# Side-chain replacements in a minibinder against a hydrophobin

The target was a hydrophobin from Agaricomycetes.

Target sequence: MMLKAQLAVLLPMISSAIAICPGFNFGVGNVIPLGNGVNRWNVYNSNCDVVDGLTTNQNPCTSGTFGCTPPPILFNRYTNSFTGLIYNCRPDPNSGRCGNDVISVCCRNDGN

Starting binder sequence: DMPLILRQYKVFDRLLPIRRRALLEAAALRESGSDLERAERLEAKAERVKGKVRRTQRYIQRLLAAEQ

This is the structural model for those sequences.
Amino acid sequence: MMLKAQLAVLLPMISSAIAICPGFNFGVGNVIPLGNGVNRWNVYNSNCDVVDGLTTNQNPCTSGTFGCTPPPILFNRYTNSFTGLIYNCRPDPNSGRCGNDVISVCCRNDGN
Amino acid sequence: DMPLILRQYKVFDRLLPIRRRALLEAAALRESGSDLERAERLEAKAERVKGKVRRTQRYIQRLLAAEQ
């Protein structure tokens, strides 16, 4: 009777908090309409803390905070309102959500 | 109540730079090795402001839900 050594392969059950925008610095939420032509976008860190945002009754693409693609309009640049640092943004299939706010683009400093 | 919600986003606009400046100064102090006790105080302040930002965010989420 041969004794078989059974190797238990322990699959890592990684239950880490699901971060938005893996590999990026920030995620930008969807539009939050506030009435009277006023809209808000939140900028989140990976833990869904709001770290910046834009409230405006104007085109958000001219705000200084966000840059946009040609139509169809999508945010492709985020400039932090407090530091002036610039991050490149794009959609990501793993962008995620913060509560009910679906993340539309993920942003990072790509460097040079 | 949209005017109230707008006021709460203005609260974000005041709190976020306070936290950011505290963290930037603390990081500079740690990089230079200068005044590490002040760096710790600034980091503690940033943590308290983060708590206020999180409470404000939750309040805004309740106000937005009530507009339904």
């Amino acid at each position: 009777m041969m004794l078989k050594a059974q190797l238990a392969v322990l699959l890592p059950m990684i239950s880490s908090a699901i971060a938005i925008c893996p590999g990026f610095n920030f995620g930008v939420g969807n539009v939050i309409p506030l009435g009277n032509g006023v809209n808000r976008w939140n900028v989140y860190n990976s833990n869904c803390d709001v770290v910046d945002g834009l409230t405006t009754n104007q085109n958000p693409c001219t705000s200084g905070t966000f840059g946009c693609t040609p139509p169809p309009i999508l945010f492709n640049r985020y400039t932090n309102s407090f530091t002036g640092l610039i991050y490149n943004c794009r959609p990501d299939p793993n962008s995620g959500r913060c509560g009910n706010d679906v993340i539309s683009v993920c942003c990072r400093n790509d460097g040079n | 109540d949209m005017p109230l919600i707008l006021r709460q986003y203005k609260v974000f606009d005041r709190l976020l730079p306070i936290r950011r400046r505290a963290l930037l100064e603390a990081a500079a102090l740690r990089e230079s090795g200068s005044d590490l006790e002040r760096a710790e105080r600034l980091e503690a302040k940033a943590e308290r402001v983060k708590g206020k930002v999180r409470r404000t965010q939750r309040y805004i989420q309740r106000l937005l839900a009530a507009e339904q």

All structures and binding effects described here, however plausible, were computed rather than measured.

1. The first variant combined M2Y, in the binder's N-terminal loop, with Y9K in helix 1. Both old residues rested on target L34, and Y9 also lay against target R40. With these replacements, predicted binding came out far weaker than for the starting design, which remained the current lead. The variant could not be placed reliably on the target. Lysine may have been repelled by R40, but the two effects could not be separated.

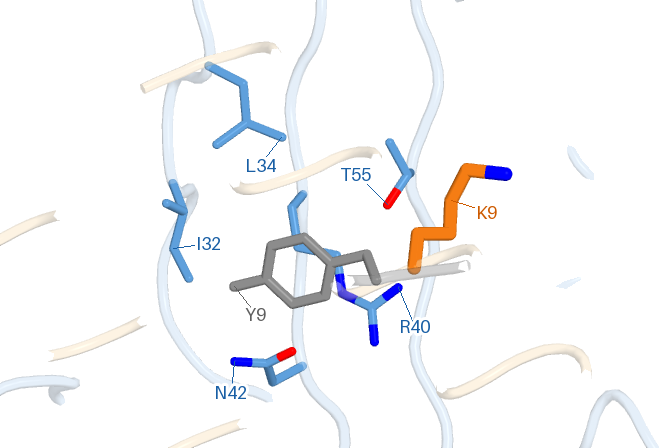
Y9K laid onto the earlier pose, with the old side chain gray, the new one orange, and target I32, L34, R40, N42 and T55 blue. Dashes in these pictures mark polar contacts in a single prediction; only those that persist from model to model count as bonds in the text.

2. Y9E was paired with V53R in helix 2, replacing the tyrosine on target L34 and R40 and a valine that grazed target V50. The model said the pair greatly weakened the interface, and it was dropped. No dependable binding position emerged, leaving open whether the lost ring or the new charges were responsible.

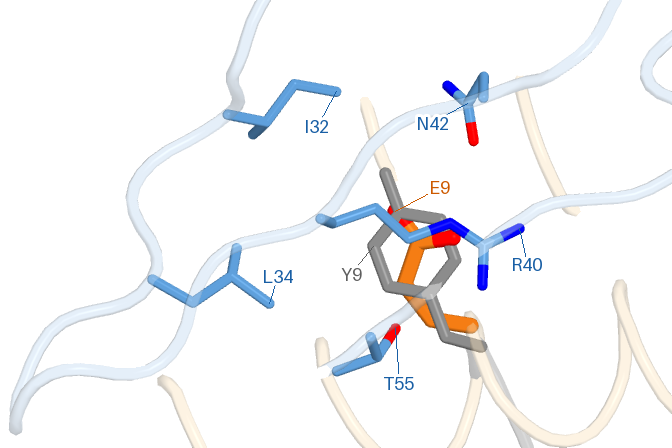
Y9E superimposed on the earlier pose, near target L34, R40 and T55.

3. L64K replaced a helix 2 leucine that sat against target I32. Binding-wise, the variant was predicted to be impaired, so leucine stayed. Its placement was uncertain, but a charged side chain was probably a poor partner for the nonpolar isoleucine.

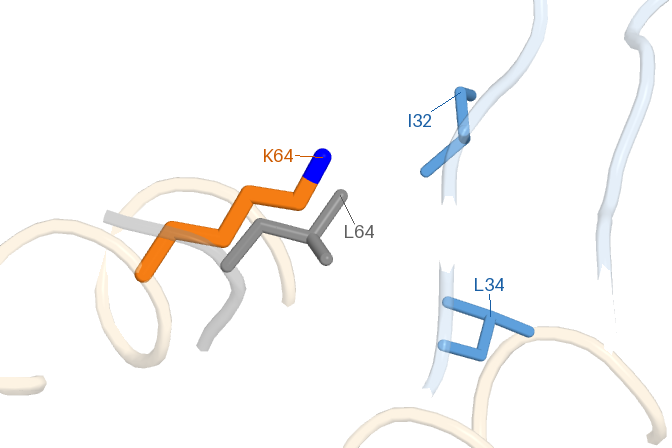
L64K beside target I32 and L34.

4. D13K reversed the charge of a helix 1 residue in marginal contact with target R40. This variant was expected to bind far less tightly than the current lead and was set aside. Although no clear arrangement was obtained, repulsion between lysine and R40 was a plausible cause, since charges act even without close packing.

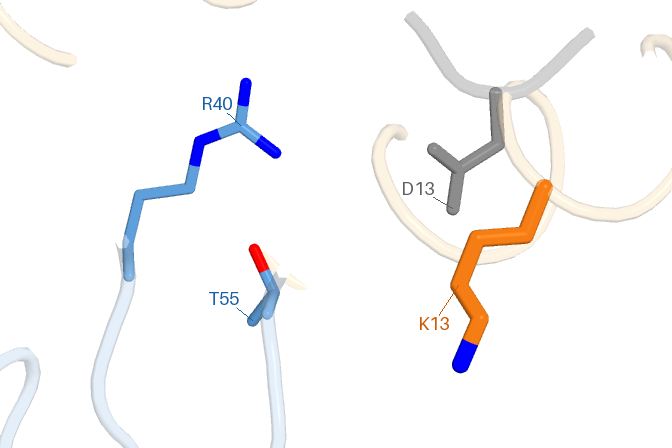
D13K with target R40 and T55.

5. Y9R alone replaced the helix 1 ring that lay on target L34 and R40. With arginine there, computed binding came out far weaker, and the current lead stood. The model gave no trustworthy complex. As with lysine, a positive charge facing R40 was likely unfavorable.

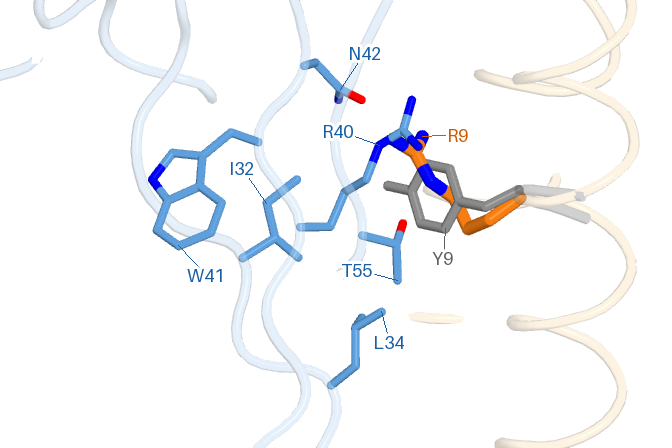
Y9R overlaid on the earlier pose, among target L34, R40, W41, N42 and T55.

6. Y9E, now by itself, put a negative charge in place of the same contacts with target L34 and R40. The model said this severely weakened the interface, so it was not kept. The binding geometry was again unresolved. A charge opposite to that of R40 was apparently not enough for glutamate to make up for the tyrosine's packing.

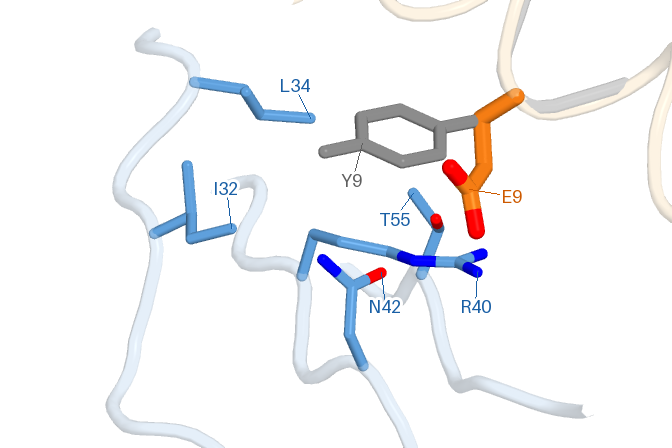
Y9E laid onto the earlier pose, with target I32, L34, R40, N42 and T55.

7. K50R changed a helix 2 lysine that only just reached target D49. Predicted binding was improved, and the variant became the current lead. The arginine lay against D49 and formed a salt bridge with it. Because the charge was unchanged, the gain probably came from arginine's longer reach and its flat guanidinium group, which pairs well with a carboxylate.

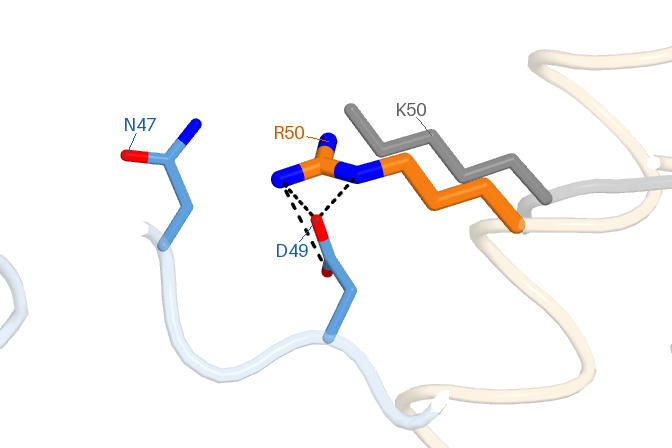
K50R near target N47 and D49.

8. L24V and L64A shortened two binder leucines, the first touching target T83 from helix 1 and the second touching target I32 from helix 2. This variant was predicted to bind less tightly than the current lead and was discarded. Neither smaller residue stayed in contact with the target. Lost reach was the likely cost, though neither replacement could be singled out.

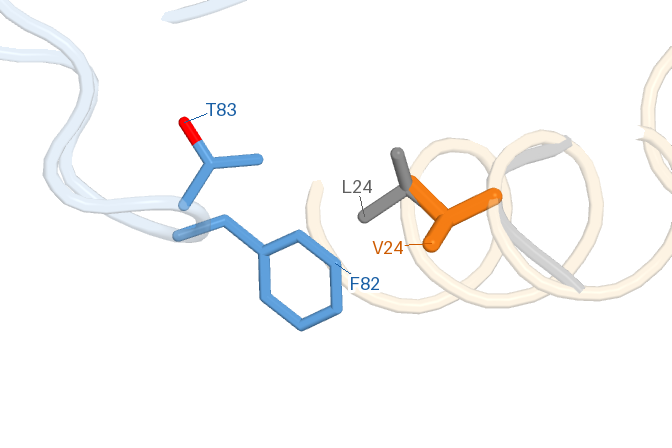
L24V alongside target F82 and T83.

9. F12E and L16F altered the middle of helix 1, where F12 met target V50 and L16 covered target V50, V51 and D52. With both, modelled binding came out far weaker, and neither was retained. No reliable contacts could be assigned. A charge beside V50, crowding by the new ring, or both might have been to blame.

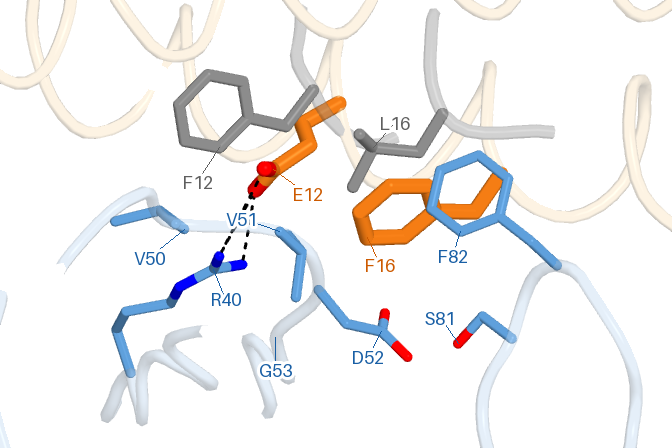
F12E and L16F with target R40, V50, V51, D52 and F82.

10. L16A trimmed the leucine on target V50, V51 and D52 to a methyl side chain. The model said this sharply weakened the interface, leaving the current lead in place. The variant had no well-defined position, but alanine was presumably too small to cover the target's valines.

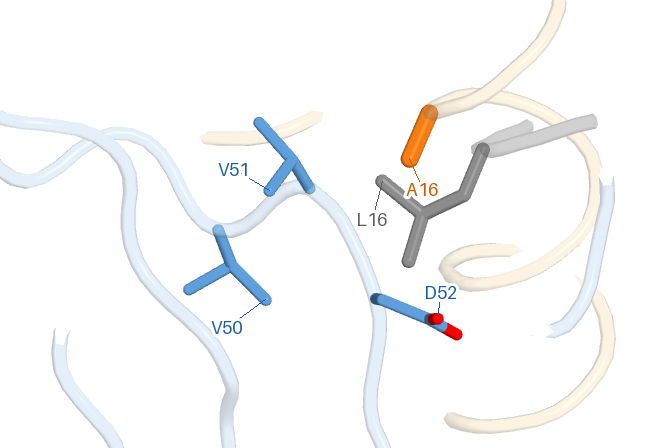
L16A opposite target V50, V51 and D52.

11. Y9D and L16I came together in helix 1, replacing the tyrosine on target L34 and R40 and the leucine on target V50, V51 and D52. Binding-wise, the variant was predicted to be greatly improved, and it became the current lead. Binder D9 formed a salt bridge with R40, hydrogen-bonded to target T55, and nestled against L34 and T55. Binder I16 touched target V50, V51 and F82. Elsewhere, binder I5, L6 and F12 gained contacts with target L34, V38 and R40, respectively, while binder M2 left L34. This comparison alone could not divide the credit between the replacements.

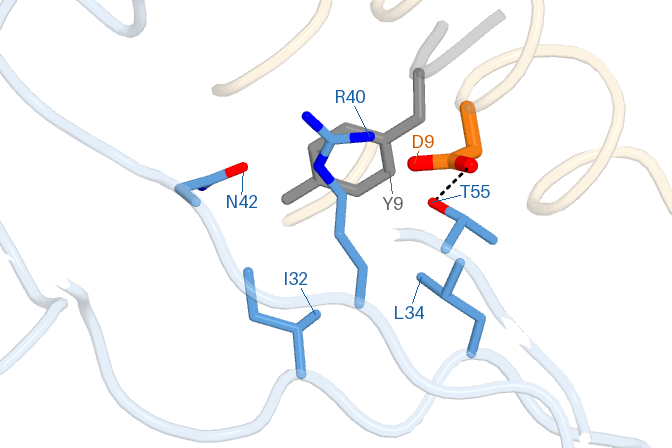
Y9D among target I32, L34, R40, N42 and T55.

12. D9Y restored tyrosine while keeping binder I16, removing the aspartate that engaged target L34, R40 and T55. This variant was expected to bind far less tightly than the current lead, so aspartate stayed. Tyrosine lay on L34 and R40 without the salt bridge or hydrogen bond. Binder M2 returned to L34, while binder I5 and L6 lost target L34 and V38, respectively. The reversal isolated a large contribution from aspartate. Since glutamate had fared poorly, albeit in an earlier background, the site seemed to need an acid short enough to fit beside both R40 and T55.

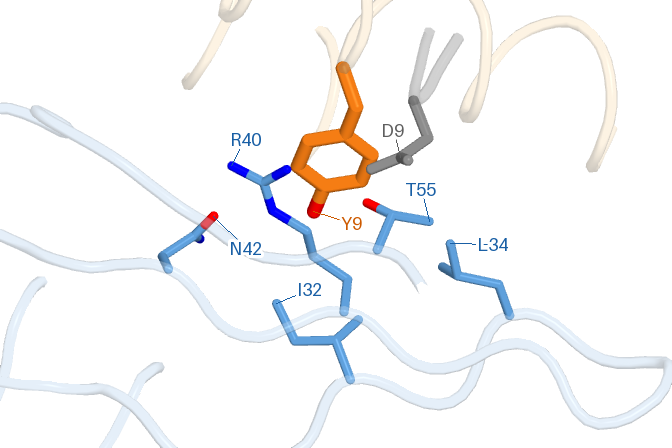
D9Y with target I32, L34, R40, N42 and T55.

13. R20Q replaced a helix 1 arginine that leaned on target F82. With glutamine, predicted binding came out stronger, and this variant became the current lead. Glutamine kept F82 and added target V51, while binder R21 reached F82 and binder L24 met F82 and target T83. A smaller, neutral side chain may have let this stretch of helix settle against the largely nonpolar patch.

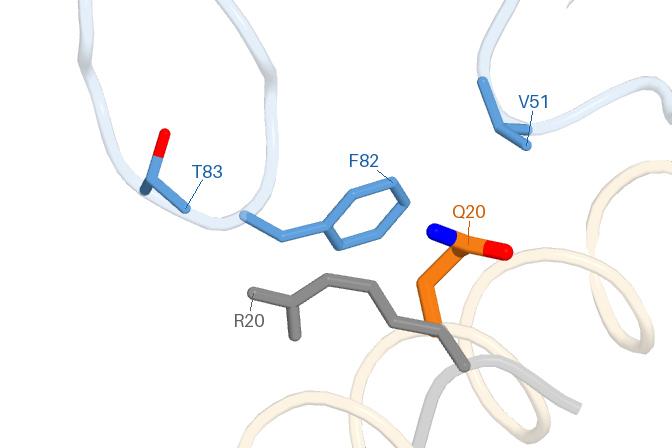
R20Q beside target V51, F82 and T83.

14. R19Q made the same exchange one position earlier, where arginine formed a salt bridge with target D49. The model said it weakened the interface, and arginine was retained. Glutamine merely brushed target V50. Losing the salt bridge probably outweighed the contacts gained elsewhere, which included binder P3 with target N36 and binder Q57 with V50.

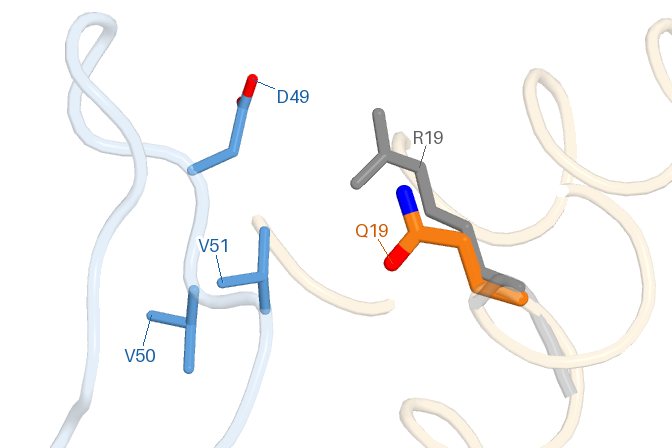
R19Q near target D49, V50 and V51.

15. P17F and L24Q changed two helix 1 residues that bordered target F82, with L24 also touching target T83. Predicted binding was essentially unchanged, and the current lead was kept. Binder F17 still met F82, and binder Q24 hydrogen-bonded to the F82 backbone. Binder M2 gained target G35, but binder R19 lost its salt bridge to target D49, and binder R21 left F82. The gains and losses may have cancelled.

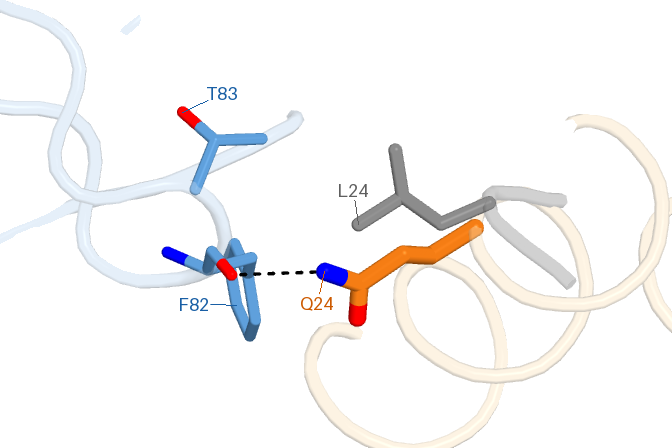
L24Q with target F82 and T83.

16. F12V and Q20S shrank two helix 1 side chains, the phenylalanine on target R40 and V50 and the glutamine on target V51 and F82. This variant was predicted to bind less tightly than the current lead and was not adopted. Valine scarcely reached R40, whereas serine kept F82 and hydrogen-bonded to the V51 backbone. Binder Q57 picked up target N42 and V50, and binder R21 lost F82. The missing aromatic packing was a plausible cause, although serine could also have contributed.

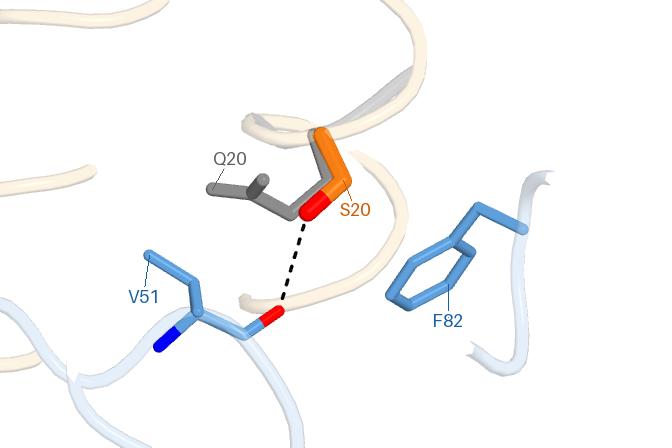
Q20S next to target V51 and F82.

The best design overall was variant 13, which carried Y9D, L16I, R20Q and K50R. It was predicted to bind far more strongly than the starting design, with a confidently modelled interface.

Final binder sequence: DMPLILRQDKVFDRLIPIRQRALLEAAALRESGSDLERAERLEAKAERVRGKVRRTQRYIQRLLAAEQ

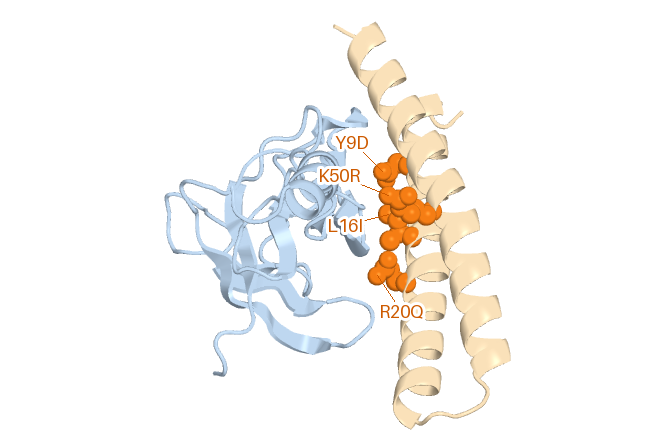
The whole final complex, with the target pale blue, the binder pale orange, and side chains that differ from the start as orange spheres.

The predictions favored a binder that presented helix 1 to the target's exposed nonpolar residues and matched the charges beside them. Target R40 was best served by aspartates at binder positions 9 and 13, with D9 also hydrogen-bonding to target T55. Target D49 was best served by arginines at binder positions 19 and 50.

For packing, the predictions favored a large, branched aliphatic residue at binder position 16 over target V50 and V51, and leucine at 64 against target I32. They preferred glutamine to arginine at 20, beside target V51 and F82. Binder I5 and L6 covered target L34, and binder F12 and L24 appeared worth keeping, though these last two were changed only in paired replacements. The changes to avoid were positive charge facing target R40, glutamate or tyrosine at binder position 9, alanine at 16, loss of the arginine at 19, and lysine at 64.